# Shaping a minibinder for acyl-CoA thioesterase

The starting design is a 64-residue minibinder that rests its first and third helices against a helix, strands and loops of acyl-CoA thioesterase.

Target: MNLEEKIQNSETHVFKVVFPKITNHHNTMFGGTVMEMMDEVAFMTATRFSRKRIVTVSSDKIDFKKPIPSGTLVELIGSIKHVGNTSVKVHVDIFTEKMYQEGRDLAVSGEFTLVSVDENGKPVSIK

Starting design: SMLAEYRAYFEKYAAMDDPEGRRAGEKALRELDELVASGKDSIKALHKLNQKYWVAFRKAAFRR

Here is the predicted structure of the unmutated complex.
Amino acid sequence: MNLEEKIQNSETHVFKVVFPKITNHHNTMFGGTVMEMMDEVAFMTATRFSRKRIVTVSSDKIDFKKPIPSGTLVELIGSIKHVGNTSVKVHVDIFTEKMYQEGRDLAVSGEFTLVSVDENGKPVSIK
Amino acid sequence: SMLAEYRAYFEKYAAMDDPEGRRAGEKALRELDELVASGKDSIKALHKLNQKYWVAFRKAAFRR
């Protein structure tokens, strides 16, 4: 499988429901949870590309454009934007979608750098 | 509130057995207090503070 096919096949889509919290009538997702979800999608994308042991080493350009309300649907999309020697950069978008109306909005975007490592945590070729 | 949620989040890491995660949580709490004291604890600033220490938090969580 050539590089372009591996990149295309690694694109990862995750759909979730944002359930209401009983104590928060402003009902928006905690930013720490947002970052954890985005990292999980980036990790899945990098793993599916490389089949190597993957660790996240940095995030960049994280942009919280809109809050993510409870009671909405979300789609997270991870795609590889750059392949280095021992690393990949994965772009992650989160779209929100209302349950009972058509349309969706881009709520959060960001970029994650993930590195392939050996059992000792030392960088290895991601190829 | 977002402030209260981030404080609890950082406190969780400051209480972990993992030394790197604990140190990052302690630093995040000190910087949170500084933001609050200076009135600069906007939601955007809180996200940025979390992002600064987030890699250390994730490593500590996976190590458990």

Binder helix 1 gathers around target F30, while helix 3 lies along the target's strands and reaches its M35 and D39. All structures and binding effects here come from computation, not experiment. Each candidate is built on and compared with the best design so far, called the reference.

## Y13F + Q51N

Y13 in helix 1 grazes target E36, and Q51 in helix 3 rests on target I62. What happens when one loses its hydroxyl and the other shortens?

Prediction: The candidate ranks lower than the start. It has no reliable modelled placement, so contacts cannot explain why.

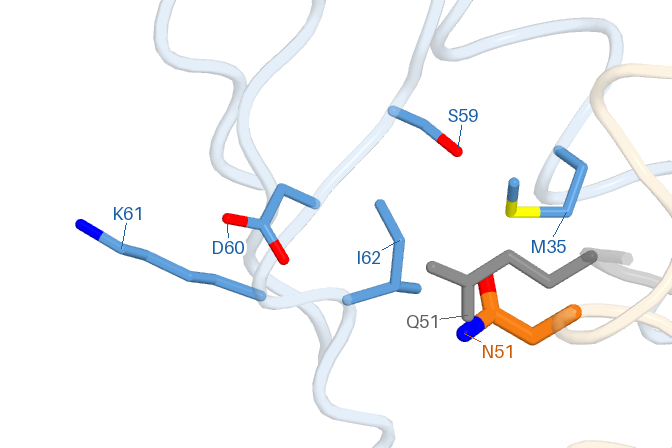
Q51N near target M35 and I62, with the old side chain gray, the new one orange and target residues blue. Dashes in these pictures mark polar contacts in a single prediction; a bond that most other predictions lack is treated as absent in the text.

## H47Y + V55M

In helix 3, H47 meets target F64, and V55 meets target V57 and S58. How do larger side chains fare?

Prediction: Predicted affinity is lower. Crowding is possible, but the binding geometry is too uncertain to tell.

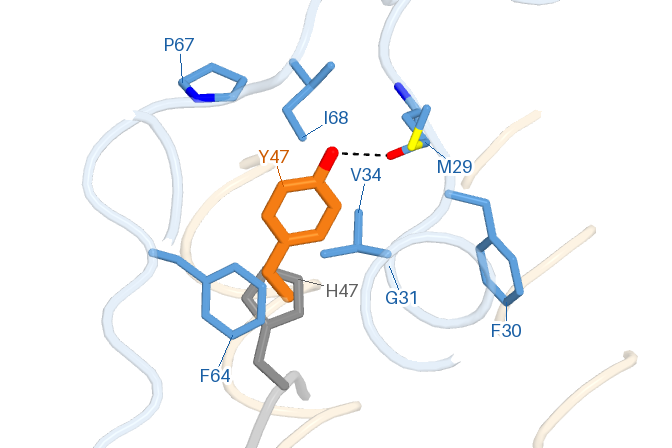
H47Y near target V34 and F64.

## M2E + K59R

M2 in helix 1 leans on target F30, while K59 in helix 3 brushes target T56. What do glutamate and arginine change?

Prediction: This candidate ranks far higher and becomes the reference. E2 hydrogen-bonds to the backbone of target G31, while R59 finds no lasting partner. A carboxylate suits an exposed backbone NH, making E2 the likelier contributor, though neither mutation is tested alone.

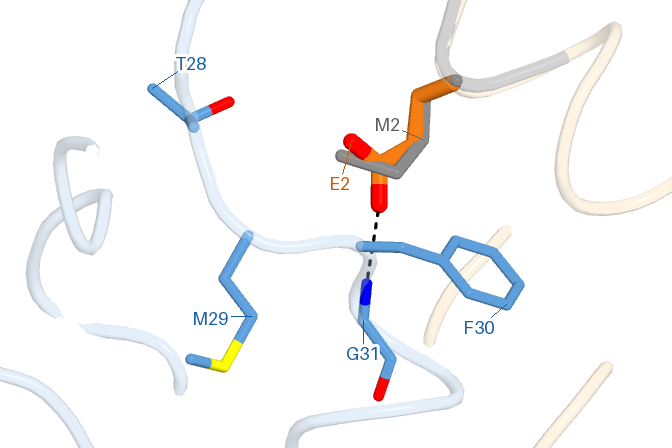
M2E beside target F30 and G31.

## Y6F + V55S

Y6 in helix 1 covers target F30 and G31, and V55 touches target V57. What if the first loses a hydroxyl and the second gains one?

Prediction: The pair ranks far lower. No dependable bound arrangement emerges, leaving the cause open.

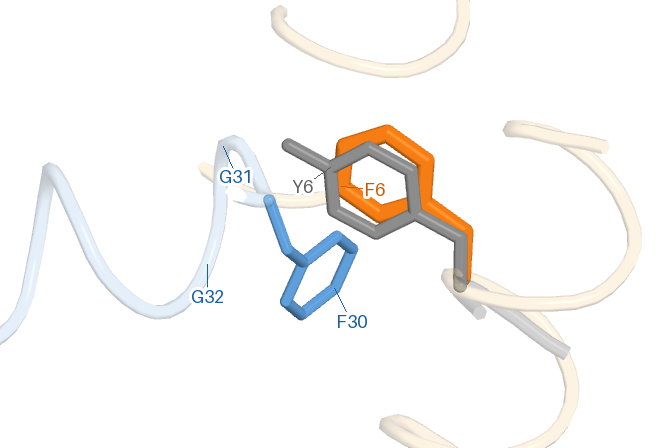
Y6F beside target F30, G31 and G32.

## Y9W + W54M

Y9 in helix 1 touches target F30 and hydrogen-bonds to target E36. W54 in helix 3 contacts target M35, D39, T56 and F112. What comes of enlarging one and slimming the other?

Prediction: Predicted affinity is far higher, and both mutations carry forward. W9 lies against target F30 and G32, and M54 against target M35 and F112. Binder H47 and N50 now reach target M35, and binder Y6 reaches target G32. Flexible methionine may let the helices settle closer.

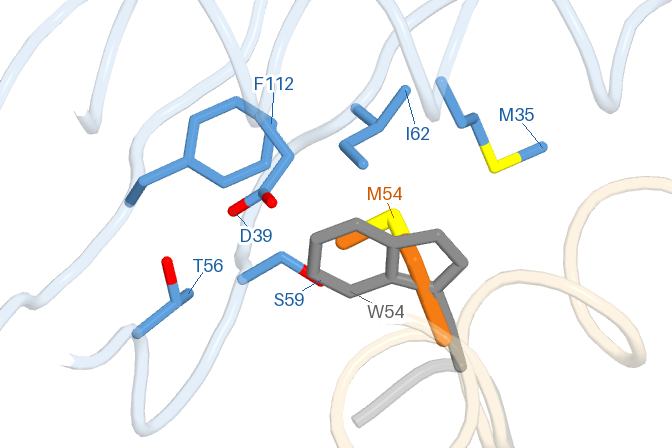
W54M near target M35, D39 and F112.

## Y13N + V55S

Binder Y13 skims target E36, while V55 sits on target T56, V57 and S58. How do smaller polar residues compare?

Prediction: They rank lower. N13 has no steady contact, while binder S55 and R59 hydrogen-bond to the backbones of target S58 and T56, respectively. These bonds may not repay the loss of valine's packing.

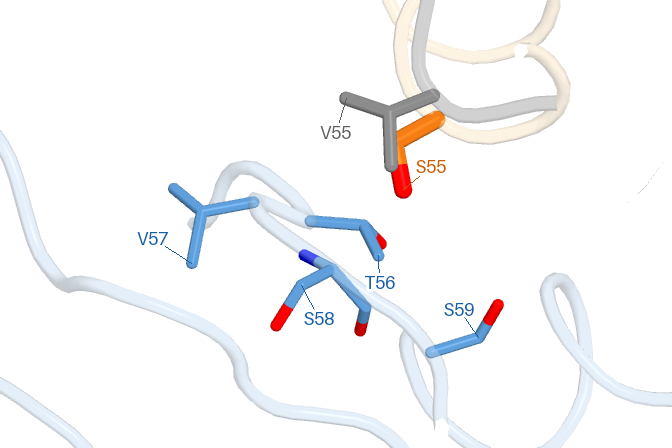
V55S beside target T56, V57 and S58.

## H47N + M54Y

Binder H47 touches target M35 and F64, and M54 touches target M35 and F112. Where do asparagine and tyrosine leave the design?

Prediction: It ranks far lower. Y54 hydrogen-bonds to target D39 but misses target F112, and binder positions 47 and 50 lose target M35. Thinner hydrophobic packing probably outweighs the new bond.

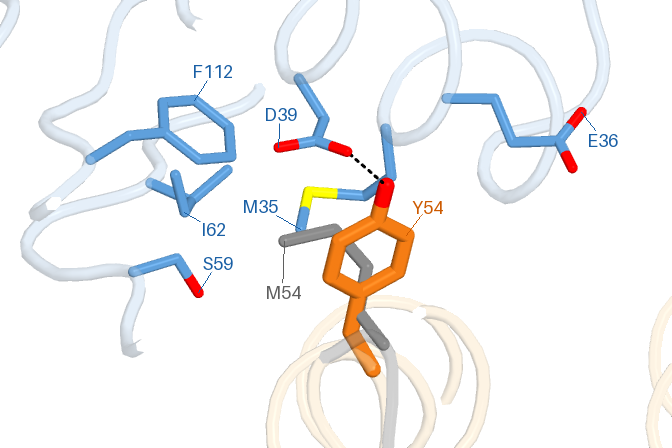
M54Y near target M35, D39 and F112.

## S1D + F62Y

S1, at the binder's tip, just reaches target H26, while F62 in helix 3 rests on target F43. Do an added charge and hydroxyl matter?

Prediction: Predicted affinity is essentially unchanged, and the reference stays. D1 grazes target H25, and Y62 keeps target F43 while hydrogen-bonding to target D39. Binder Q51 loses its bond to the backbone of target S59, perhaps offsetting that gain.

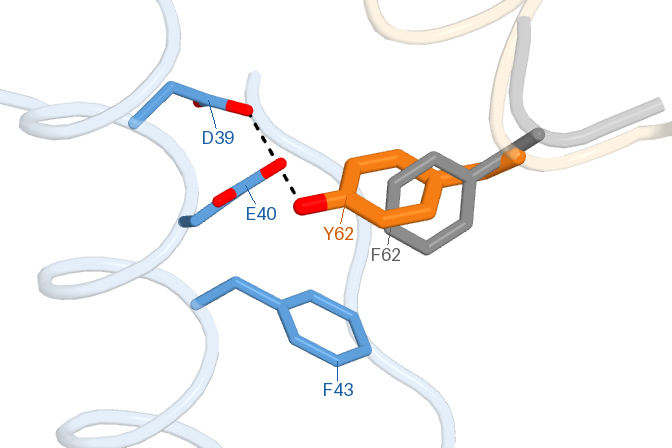
F62Y beside target D39 and F43.

## S1D + E2Y

Binder S1 lightly touches target H26, and E2 bonds to the backbone of target G31. What if the same aspartate comes with tyrosine at position 2?

Prediction: The candidate ranks far lower. D1 remains peripheral, and Y2 rests on target H26 without the backbone bond. Since S1D is tolerated in the previous pair, losing glutamate is the likely cause.

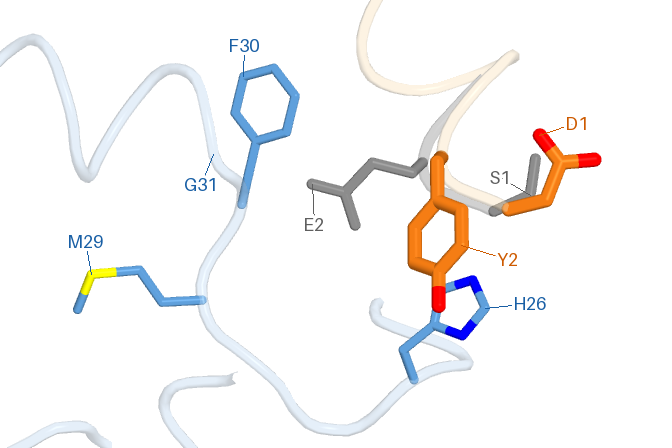
E2Y and S1D near target H26, F30 and G31.

## W9L + N50Y

Binder W9 covers target F30 and G32, while N50 in helix 3 meets target M35. What happens when aromatic bulk shifts between helices?

Prediction: Predicted affinity is lower. L9 keeps only target F30, Y50 touches target G32 and M35, and binder F62 leaves target F43. Leucine may cover this patch less fully than a ring.

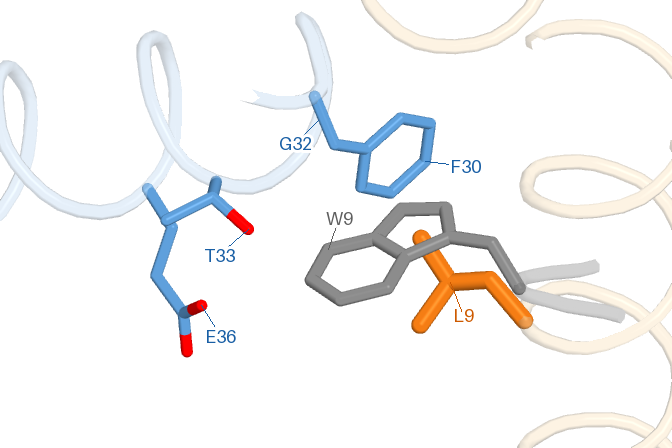
W9L near target F30 and G32.

## E5Q + K40D

E5 in helix 1 lies against target H26 and F30, while K40, in a binder loop, has no stable partner. What does changing their charges do?

Prediction: The ranking is about level, so neither mutation is kept. Q5 retains target F30 and binder D40 stays unengaged, suggesting that neither original charge is essential.

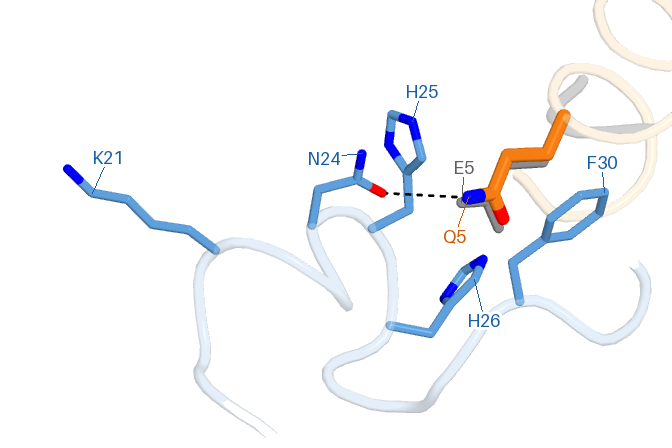
E5Q near target H26 and F30.

## N50H + M54W

Binder N50 and M54 share target M35, and M54 also meets target F112. How do two rings fare here?

Prediction: They rank far lower, with no trustworthy placement on the target. The added bulk may prevent close packing around target M35.

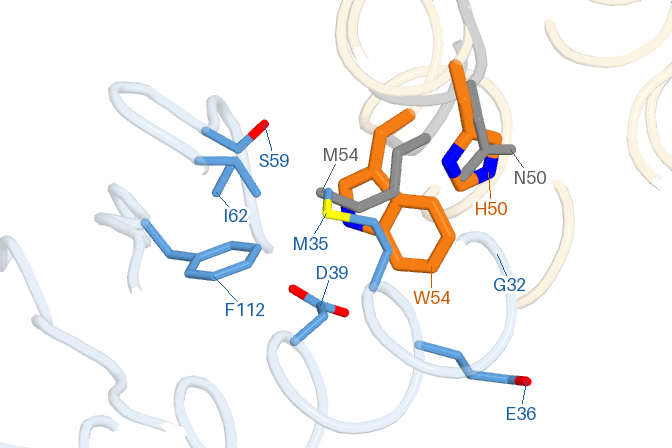
M54W and N50H around target M35 and F112.

## E5R + W9Y

Binder E5 contacts target H26 and F30, and W9 contacts target F30 and G32. What follows from reversing the charge and restoring tyrosine?

Prediction: The candidate ranks higher and becomes the reference. R5 keeps target F30 and hydrogen-bonds to the backbone of target T28. Y9 keeps tryptophan's contacts and bonds to target E36. Together these bonds seem to outweigh losses elsewhere, including binder R58's salt bridge to target E36.

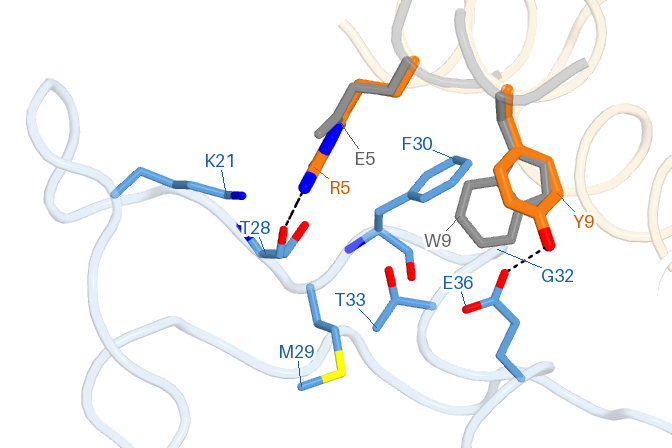
W9Y and E5R near target T28, F30 and E36.

## R5K + M54H

Binder R5 engages target T28 and F30, while M54 nestles against target M35 and F112. How do lysine and histidine compare?

Prediction: Predicted affinity is lower. K5 keeps target F30 without the backbone bond, and H54 trades target F112 for D39. Lysine's shorter reach and histidine's polarity could both contribute.

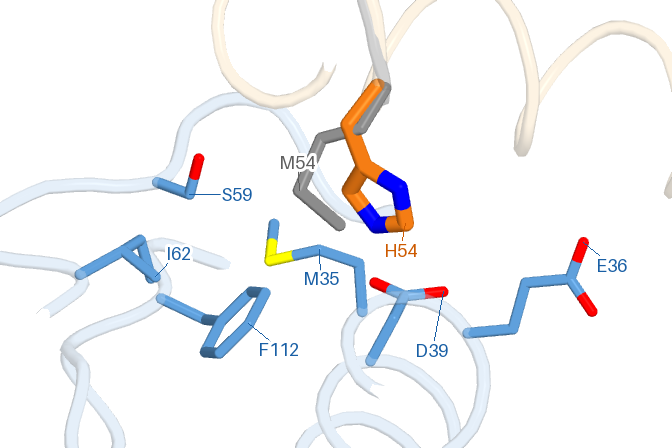
M54H near target M35, D39 and F112.

## N50V + Q51V

Binder N50 touches target M35, and Q51 touches target I62. What do two nonpolar valines do?

Prediction: The design ranks far lower. Both contacts persist, but binder E2 and Y6 lose their backbone bonds to target G31 and G32. Branched side chains on helix 3 may shift how helix 1 sits.

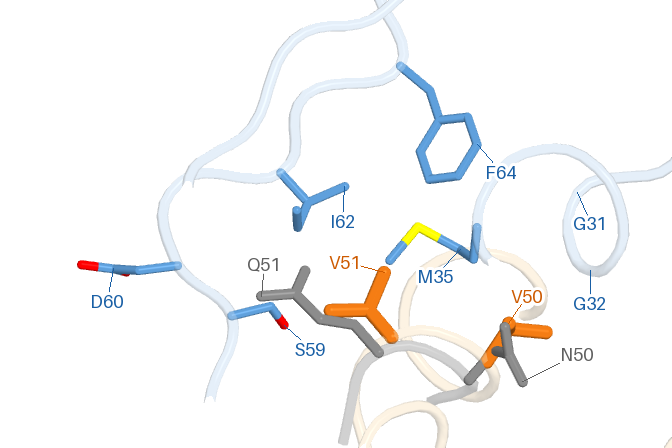
Q51V and N50V near target M35 and I62.

## R5I + M54W

Binder R5 bonds to target T28 and lies on target F30, while M54 meets target M35 and F112. What if isoleucine and tryptophan replace them?

Prediction: Predicted affinity is far lower, and the bound position is unresolved. Isoleucine's side chain cannot hydrogen-bond, and tryptophan may again be too bulky.

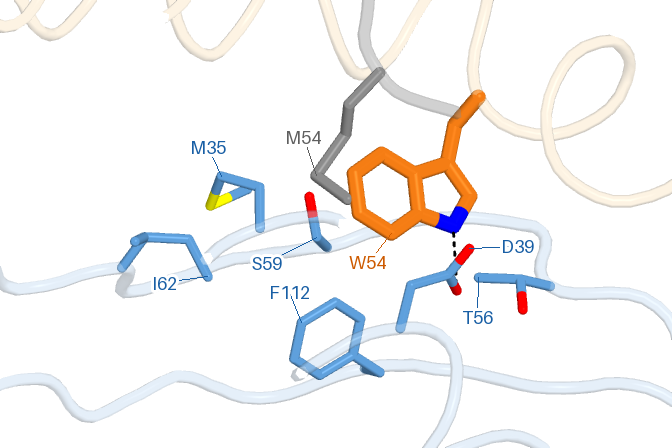
M54W near target M35 and F112.

## H47W + Q51L

Binder H47 sits against target M35 and F64, and Q51 against target I62. What does more hydrophobic surface bring?

Prediction: This pair ranks far lower. W47 additionally reaches target G31, V34, I62 and V108, and L51 adds target M35. However, binder E2 and Y6 lose their backbone bonds, suggesting that the new packing displaces helix 1.

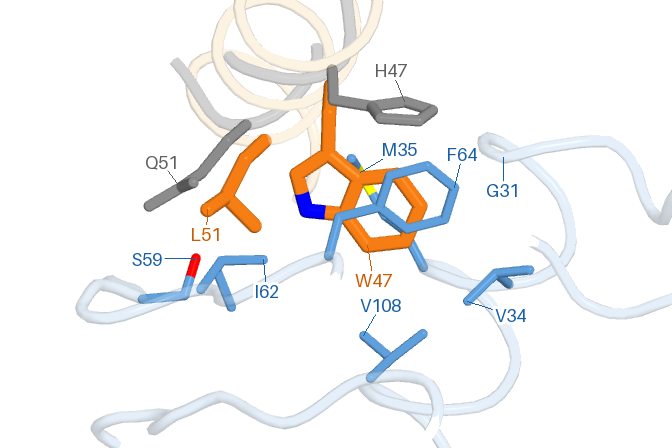
H47W and Q51L near target G31, M35, I62 and F64.

## Y6T + R58K

Binder Y6 covers target F30 and G31 and bonds to the backbone of target G32. R58 in helix 3 touches target E36 and forms a salt bridge with target D39. How do smaller residues fare?

Prediction: The candidate ranks far lower. K58 keeps the salt bridge but leaves target E36, while T6 only brushes target F30. Losing tyrosine's ring and bond is plausibly the larger cost.

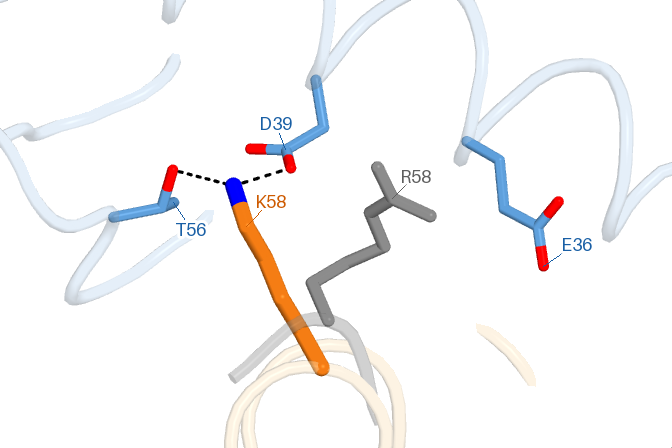
R58K near target E36 and D39.

## The resulting design

The best design carries M2E + E5R + W54M + K59R and ranks far higher than the start, with a confidently predicted interface.

Final design: SELARYRAYFEKYAAMDDPEGRRAGEKALRELDELVASGKDSIKALHKLNQKYMVAFRRAAFRR

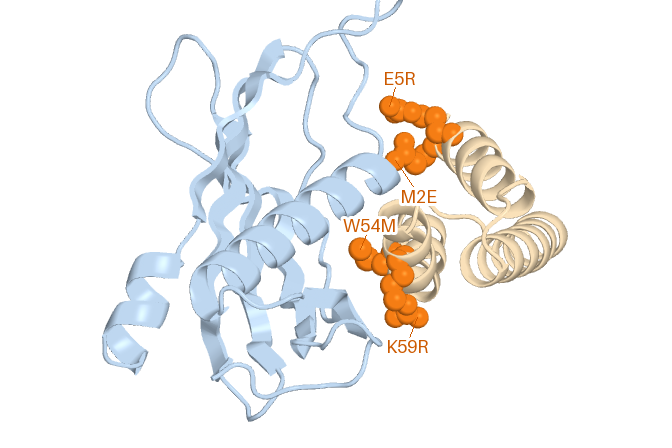
The final complex, with the target pale blue, the binder pale orange and side chains that differ from the start as orange spheres.

## What this target wants

On binder helix 1, the predictions favor side chains that surround target F30 and hydrogen-bond to the nearby backbone: glutamate at 2, arginine at 5 and tyrosine at 6. Position 9 suits an aromatic ring, with tyrosine also bonding to target E36.

On helix 3, they favor flexible, nonpolar methionine at 54 against target M35 and F112, supported by modestly sized H47, N50 and Q51. Binder V55 covers the target strand, and R58 pairs with target D39.

Because the mutations come in pairs, these individual preferences are inferences. The predictions argue against rings at 54, serine at 55, and any added packing that costs helix 1 its hydrogen bonds to the target backbone.